The target is glutamine--fructose-6-phosphate transaminase (isomerizing) from Gammaproteobacteria.

Target sequence: MVFRGLLDNPFEVREGLLESGYPYLQTDGSLVYNSINRYLSIEGIEPLEAIKIALPRLNGRFAIMALVAQGNLLIAARRGCELALSLHEEGYYFSSEAQVLSTFSKNVIQLEEGTPAVLRFVKP

Starting minibinder sequence: EFDFEFVDDENVKVPDKDGSGLIDVNGYTLFLIYRLKKGTKRTILVFAPYKPGVPDSKIKKIIKKIKKAAKKVADDDNVLDPDGNPLPQ

This is the structural model for those sequences.
Amino acid sequence: MVFRGLLDNPFEVREGLLESGYPYLQTDGSLVYNSINRYLSIEGIEPLEAIKIALPRLNGRFAIMALVAQGNLLIAARRGCELALSLHEEGYYFSSEAQVLSTFSKNVIQLEEGTPAVLRFVKP
Amino acid sequence: EFDFEFVDDENVKVPDKDGSGLIDVNGYTLFLIYRLKKGTKRTILVFAPYKPGVPDSKIKKIIKKIKKAAKKVADDDNVLDPDGNPLPQ
Repeated sequence: MVFRGLLDNPFEVREGLLESGYPYLQTDGSLVYNSINRYLSIEGIEPLEAIKIALPRLNGRFAIMALVAQGNLLIAARRGCELALSLHEEGYYFSSEAQVLSTFSKNVIQLEEGTPAVLRFVKP
Repeated sequence: EFDFEFVDDENVKVPDKDGSGLIDVNGYTLFLIYRLKKGTKRTILVFAPYKPGVPDSKIKKIIKKIKKAAKKVADDDNVLDPDGNPLPQ
């Protein structure tokens, strides 16, 4: 996972992870990663459902991009931090600076805050 | 203010100070570009997942284009937002 930001509730998030058997995690990025992974580890859960449960429990300002489900899904989300998306015929481009994408694409959008973008990789 | 961190980056190798690399996940070629900067300059992340079968020559052209764009934006300390205000550092 790639993380940028700051949690407003790091003590609450850490305590919940400790109660679930996770070790003491020192960084906000590790708290975010393991909070998402905690729900992804539920047997039979759909990955998008897990992320929709995890994200509202994370208060703060952040941008994330994560490969989950053994690399079958790319999850991108933001709150208070910039994270832009551009569609291209060879794939999707994500950037922490929308201007980078605007340099070579006309179809650049900011992700909607609090709503995860999900890309599913399908084997040919 | 806050730099990007890699958390659980076992599948990602960042080859140099300019930060670029390719990973292969489930037969997809993933491209990760970022530029490391000291705290007075911006860190820029670009991530571009591609389907398998894209020719290496096309991938190299795309990598070059992305690196050029990221460097241009990262080196511009006076970049303004659409309203004419300085961007946050």

All structures here are computed, and every verdict on binding comes from a prediction of the interface, not from a measurement.

What happens with K37R, a swap in a binder loop?

Result: The variant ranks about level with the starting design, which stays as the baseline, the best design so far. Neither lysine nor arginine keeps steady contact with the target, so exchanging one positive side chain for another probably has little to act on.

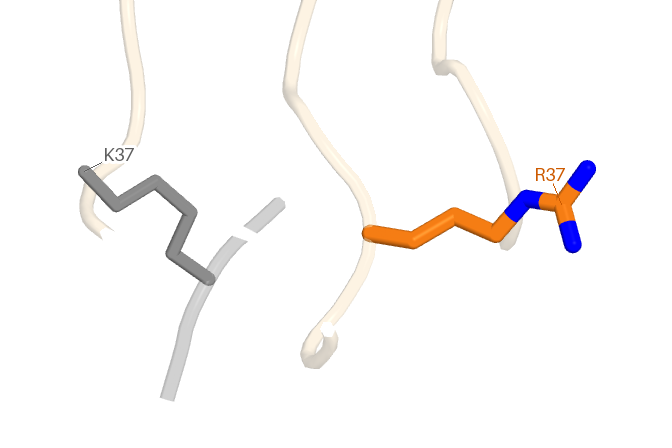
K37R with the old binder laid onto the new pose, the old side chain gray and the new one orange; target residues, blue in close-ups, are too distant to appear here. In every panel, a dashed line is a polar contact in that particular model; a bond that most other predictions lack is treated as absent in the text.

How does Y28P, in the binder's third strand, fare?

Result: It ranks lower than the baseline and is dropped. Binder Y28 rests against target F121, while the proline variant cannot be placed reliably, leaving its contacts unknown. Proline removes the aromatic ring and fits poorly in most strands, and either could explain the loss.

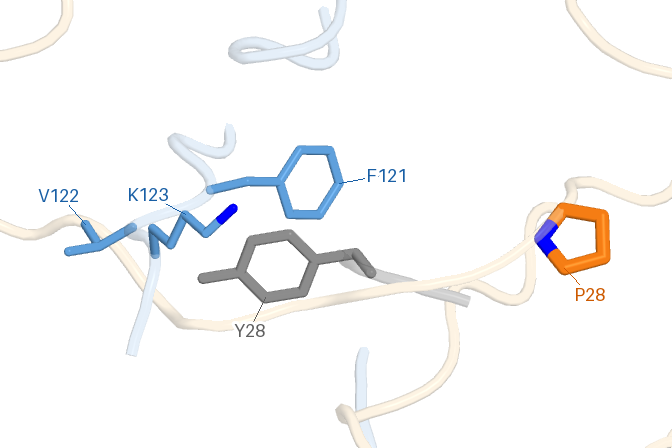
Y28P laid onto the earlier design's pose, with target F121, V122 and K123.

What about L80P, in a loop near the binder's C-terminus?

Result: This swap is predicted to be advantageous and joins the baseline. The leucine only grazes target Q99, and the proline has no steady contact of its own. Its neighbors make the gains: binder V79 meets target Q99, binder P82 meets target E97, and binder D83 forms a salt bridge with target R4. Proline restricts the backbone and may hold the loop in a shape that suits this surface.

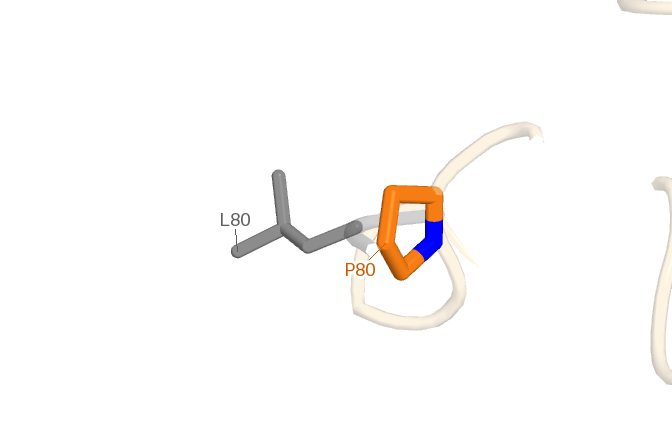
L80P with the old binder laid onto the new pose and no target residue near enough to draw.

What does L30D+P49I do in the binder's third and fourth strands?

Result: The pair scores about even with the baseline and is not kept. Binder I49 gains a backbone hydrogen bond with target Y92 and lies against target L119 and F121. Binder D30 gives up the leucine's light touch on target L67 and F121. The pose shifts, and contacts are lost at binder Y28, P52 and A69. Gains and losses may cancel, but this step cannot separate the two swaps.

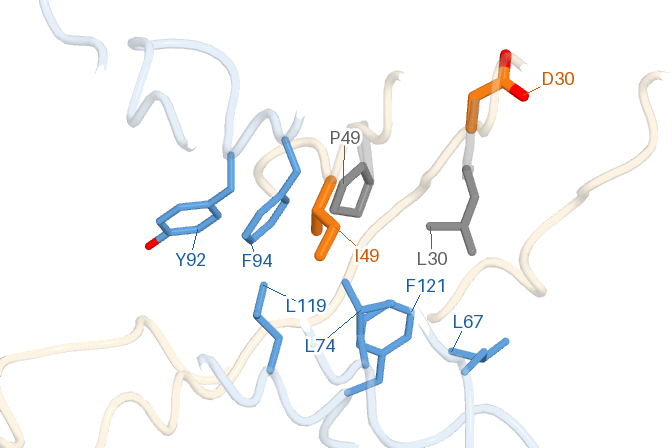
L30D+P49I among target L67, L74, Y92, F94, L119 and F121.

How does the binder's C-terminal loop respond to D81A+D83V?

Result: The change is predicted to be tolerated, and the baseline stands. Alanine removes the negative charge of binder D81 from beside the equally negative target E97. Valine gives up binder D83's salt bridge with target R4 and its hydrogen bond to the backbone of target E82, and only brushes target G80. Relief of repulsion may offset the lost bonds, or these charges may simply matter little.

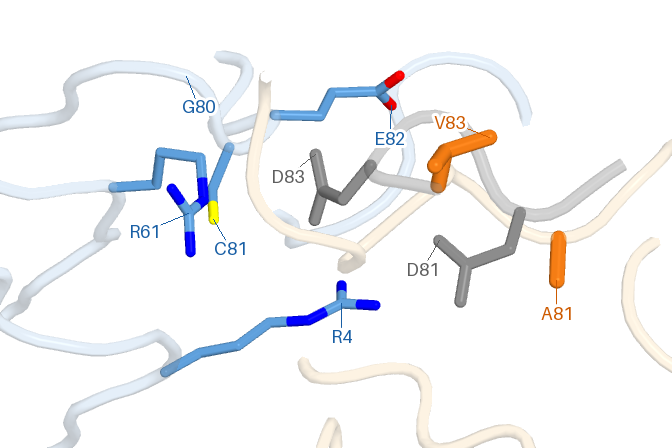
D81A+D83V with target R4, R61, G80, C81 and E82.

What comes of F4V, near the binder's N-terminus?

Result: The ranking is essentially unchanged, so F4 stays. The phenylalanine sits against target V2, which the shorter valine hardly reaches. Elsewhere, binder N26 trades its hydrogen bond with target N72 for one to the backbone of target Q70. The large ring appears dispensable here.

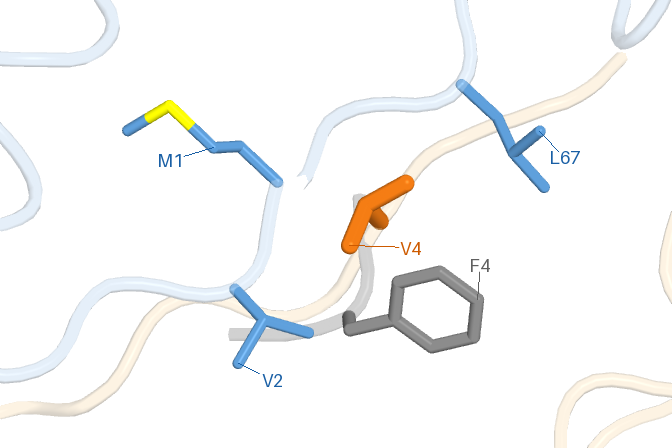
F4V beside target M1, V2 and L67.

Where does P49A, in the binder's fourth strand, rank?

Result: It ranks far higher and becomes the baseline. Binder P49 leans on target Y92 and F121, but proline has no backbone NH to donate. Alanine keeps the F121 contact and forms a backbone hydrogen bond with Y92, extending the pairing that this strand makes with target F94 and S96. Binder D9 also gains a hydrogen bond to target Y33.

Longer strand pairing is a likely reason for the gain. Isoleucine makes the same backbone bond in the earlier step without a net benefit, perhaps because its bulk or the accompanying L30D carries a cost.

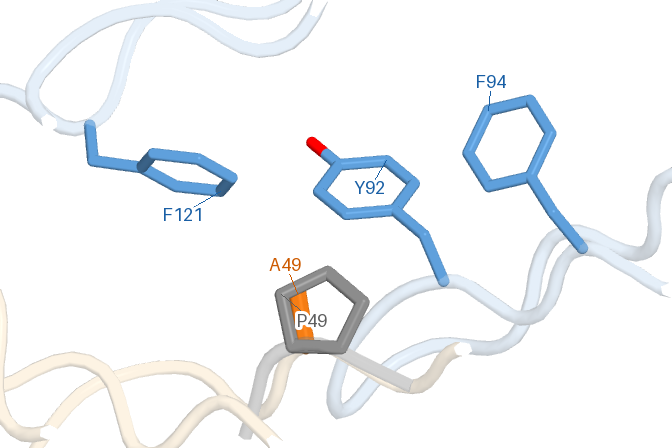
P49A with target Y92, F94 and F121.

What follows from Y50F+K65R, in the binder's fourth strand and its helix?

Result: The pair comes out ahead in the prediction, and both swaps are carried forward. Binder Y50 touches target H88, E90 and Y93 and hydrogen-bonds to Y93, whereas phenylalanine, lacking the hydroxyl, keeps only the packing with Y93. Binder R65 has less contact with target F104 than the lysine does.

Although both sites lose contact, binder V46 now reaches target V100, and binder K51 reaches target G91 and Y92. The strand may settle more favorably as a whole, but neither swap can be credited alone.

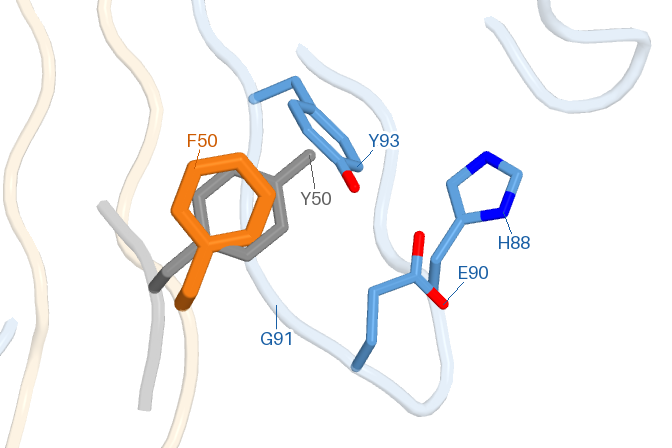
Y50F with target H88, E90, G91 and Y93.

What is the effect of V7E, in the binder's first strand?

Result: It scores on a par with the baseline and is not adopted. Binder V7 makes a backbone hydrogen bond with target M1 and nestles against target M1 and Y33. Glutamate retains only a faint contact with M1. The contacts do not explain why this loss costs so little.

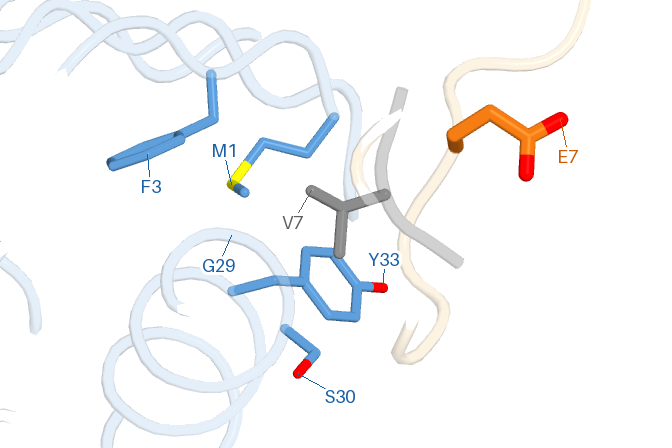
V7E near target M1, F3, G29, S30 and Y33.

And V7L+D8I, in that strand and the adjoining loop?

Result: This variant is predicted to bind far worse and is discarded. Binder L7 loses the backbone bond to target M1 and only skims M1 and target Y33. Binder I8 just reaches M1, where the aspartate has no steady contact, and the pose shifts. Since V7E loses the same bond harmlessly, the cause may lie in leucine's shape, the replacement of D8 or the altered pose.

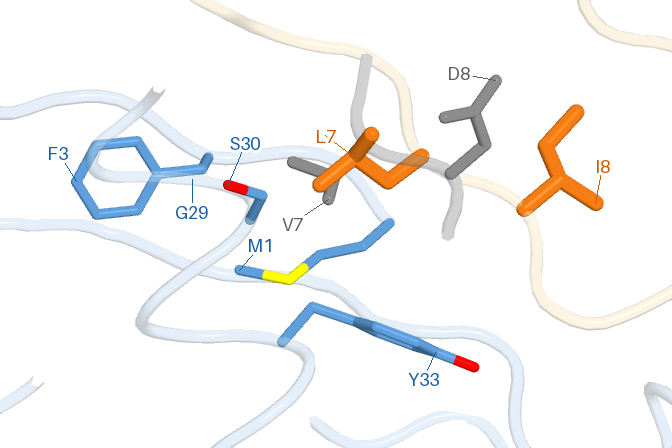
V7L+D8I near target M1, F3, G29, S30 and Y33.

How do two binder loop swaps, N26A+V54I, compare with the baseline?

Result: Together they score below it and are left out. Binder N26 hydrogen-bonds to target N72 and to the backbone of target F121. Alanine touches target F121 and V122 but makes neither bond. At binder position 54, valine and isoleucine both contact target E90. The missing amide is therefore the likelier cause, though it is not tested alone, and a salt bridge between binder R42 and target E97 also disappears.

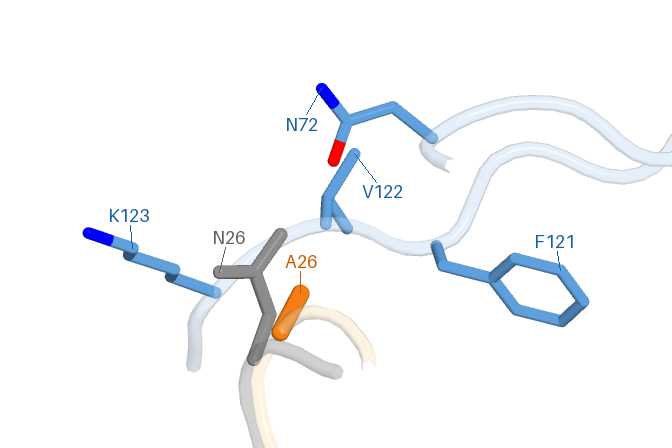
N26A with target N72, F121, V122 and K123.

What does F47I do in the middle of the binder's fourth strand?

Result: It is predicted to be damaging, so F47 remains. The phenylalanine spans a hydrophobic patch formed by target M65, L74 and F94. Isoleucine preserves the backbone hydrogen bond with F94, but its side chain reaches only M65. This suggests that the patch needs the reach and breadth of a ring in addition to strand pairing.

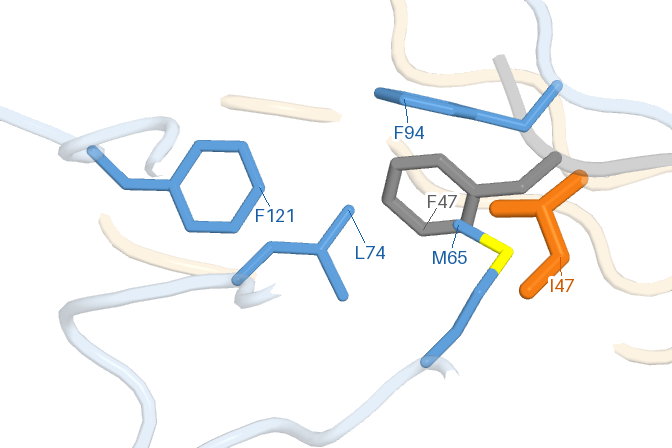
F47I with target M65, L74, F94 and F121.

How does K51W fare in the binder loop just past that strand?

Result: It falls behind in the prediction, and the baseline keeps its lysine. Tryptophan retains the hydrogen bonds to the backbone of target E89 and E90, and exchanges packing against E89 for packing against target F121. The salt bridge to target E97 passes from binder R42 to binder K37. These contacts give no clear explanation, although a positive side chain may be better suited to the acidic target loop.

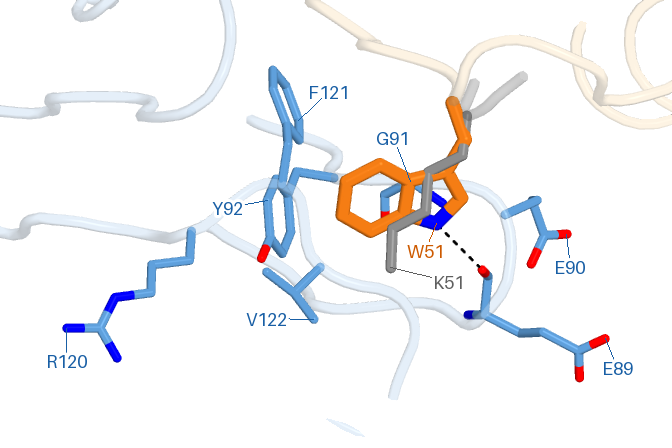
K51W with the old binder laid onto the new pose, showing target E89, E90, G91, Y92 and F121 among others.

What happens with L30E+F50W, in the binder's third and fourth strands?

Result: The pair ranks far lower and is set aside. Binder L30 lies against target L67 and F121, a greasy surface with which glutamate makes no steady contact. Binder W50 keeps target Y93, adds a hydrogen bond to it and touches target G91. The pose shifts, however, and binder N26 loses its hydrogen bonds to the target.

Charge at position 30 may contribute, but the earlier pair containing L30D is tolerated, so the tryptophan's bulk or the combination could be responsible.

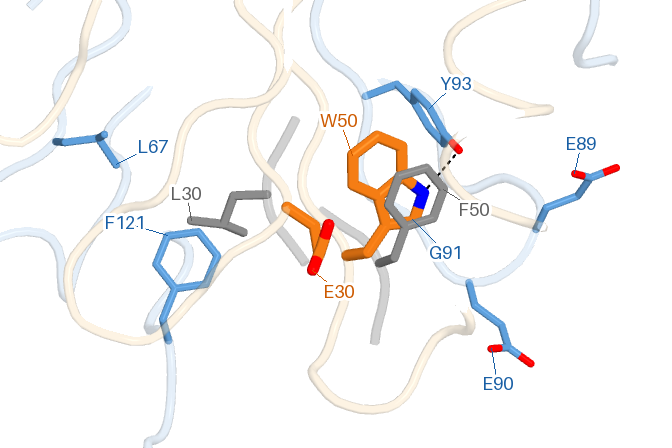
L30E+F50W with target L67, E89, E90, G91, Y93 and F121.

Where does Y28E, in the binder's third strand, leave the design?

Result: It scores below the baseline, which retains Y28. Glutamate forms a salt bridge with target K123 in place of the tyrosine's contact with target F121. The binder shifts, and its L30 and N26 lose, respectively, their packing and hydrogen bond with F121. Since proline also ranks lower here, the ring probably helps seat this part of the binder in a way that a salt bridge does not.

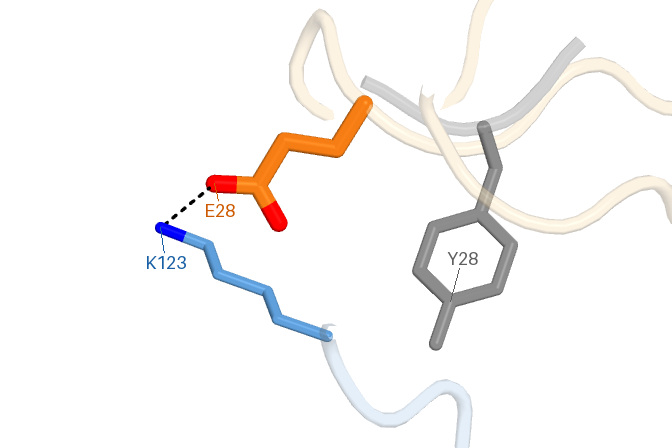
Y28E and target K123, with the old binder laid onto the new pose.

What about V46Y, in the binder's fourth strand?

Result: The variant is predicted to bind worse and is not kept. Tyrosine maintains the valine's contact with target V100 and adds target S95, while binder R42 loses its salt bridge with target E97. The larger ring may disturb the fit nearby, though the contacts alone do not settle the cause.

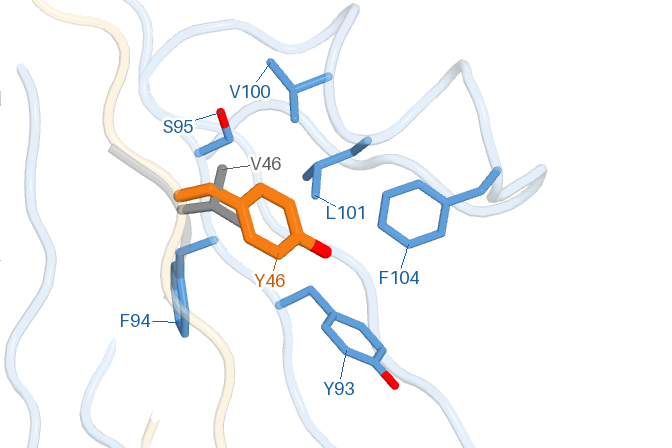
V46Y with target Y93, F94, S95, V100, L101 and F104.

How does the binder's helix take A69L?

Result: The swap ranks lower, and the baseline is unchanged. Alanine and leucine both sit against target T103 and F104, and binder R65 even gains contact with F104, so lost contacts do not account for the drop. A small side chain may let the helix lie more comfortably on this surface.

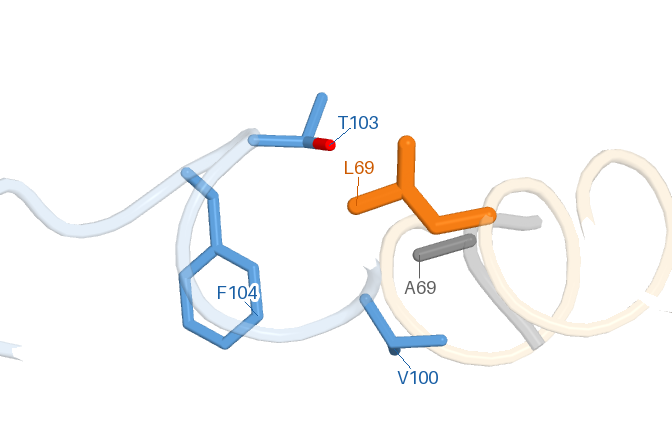
A69L with target V100, T103 and F104.

Which design ranks highest overall?

It is the one carrying P49A+Y50F+K65R+L80P. It is predicted to bind far better than the starting design, and its interface is modelled with confidence.

Final sequence: EFDFEFVDDENVKVPDKDGSGLIDVNGYTLFLIYRLKKGTKRTILVFAAFKPGVPDSKIKKIIKRIKKAAKKVADDDNVPDPDGNPLPQ

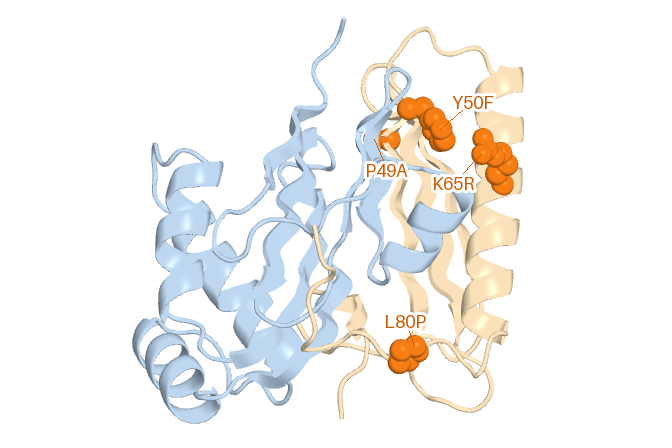
The whole final complex, with the target pale blue, the binder pale orange and the side chains that differ from the start as orange spheres.

What does this target want from a binder?

The predictions favor a binder strand, positions 45 to 49, whose backbone pairs with target S96, F94 and Y92. Along it, they prefer an aromatic F47 over target M65, L74 and F94, a compact V46 by target V100, and a small residue with a free backbone NH at position 49. Binder F50 is favored in combination with R65, and lysine is preferred to tryptophan at position 51.

Around target F121, the preferred binder has an aromatic Y28 and, on the less direct evidence of paired swaps, a hydrogen-bonding N26 and a hydrophobic L30. A small A69 suits the binder helix where it meets target T103 and F104, and proline at position 80 appears to help neighboring loop residues reach the target.

The predictions argue against proline at binder strand positions 28 and 49, extra bulk at 46, 51 and 69, trading the Y28 ring for a salt bridge, and above all the pairs V7L+D8I and L30E+F50W.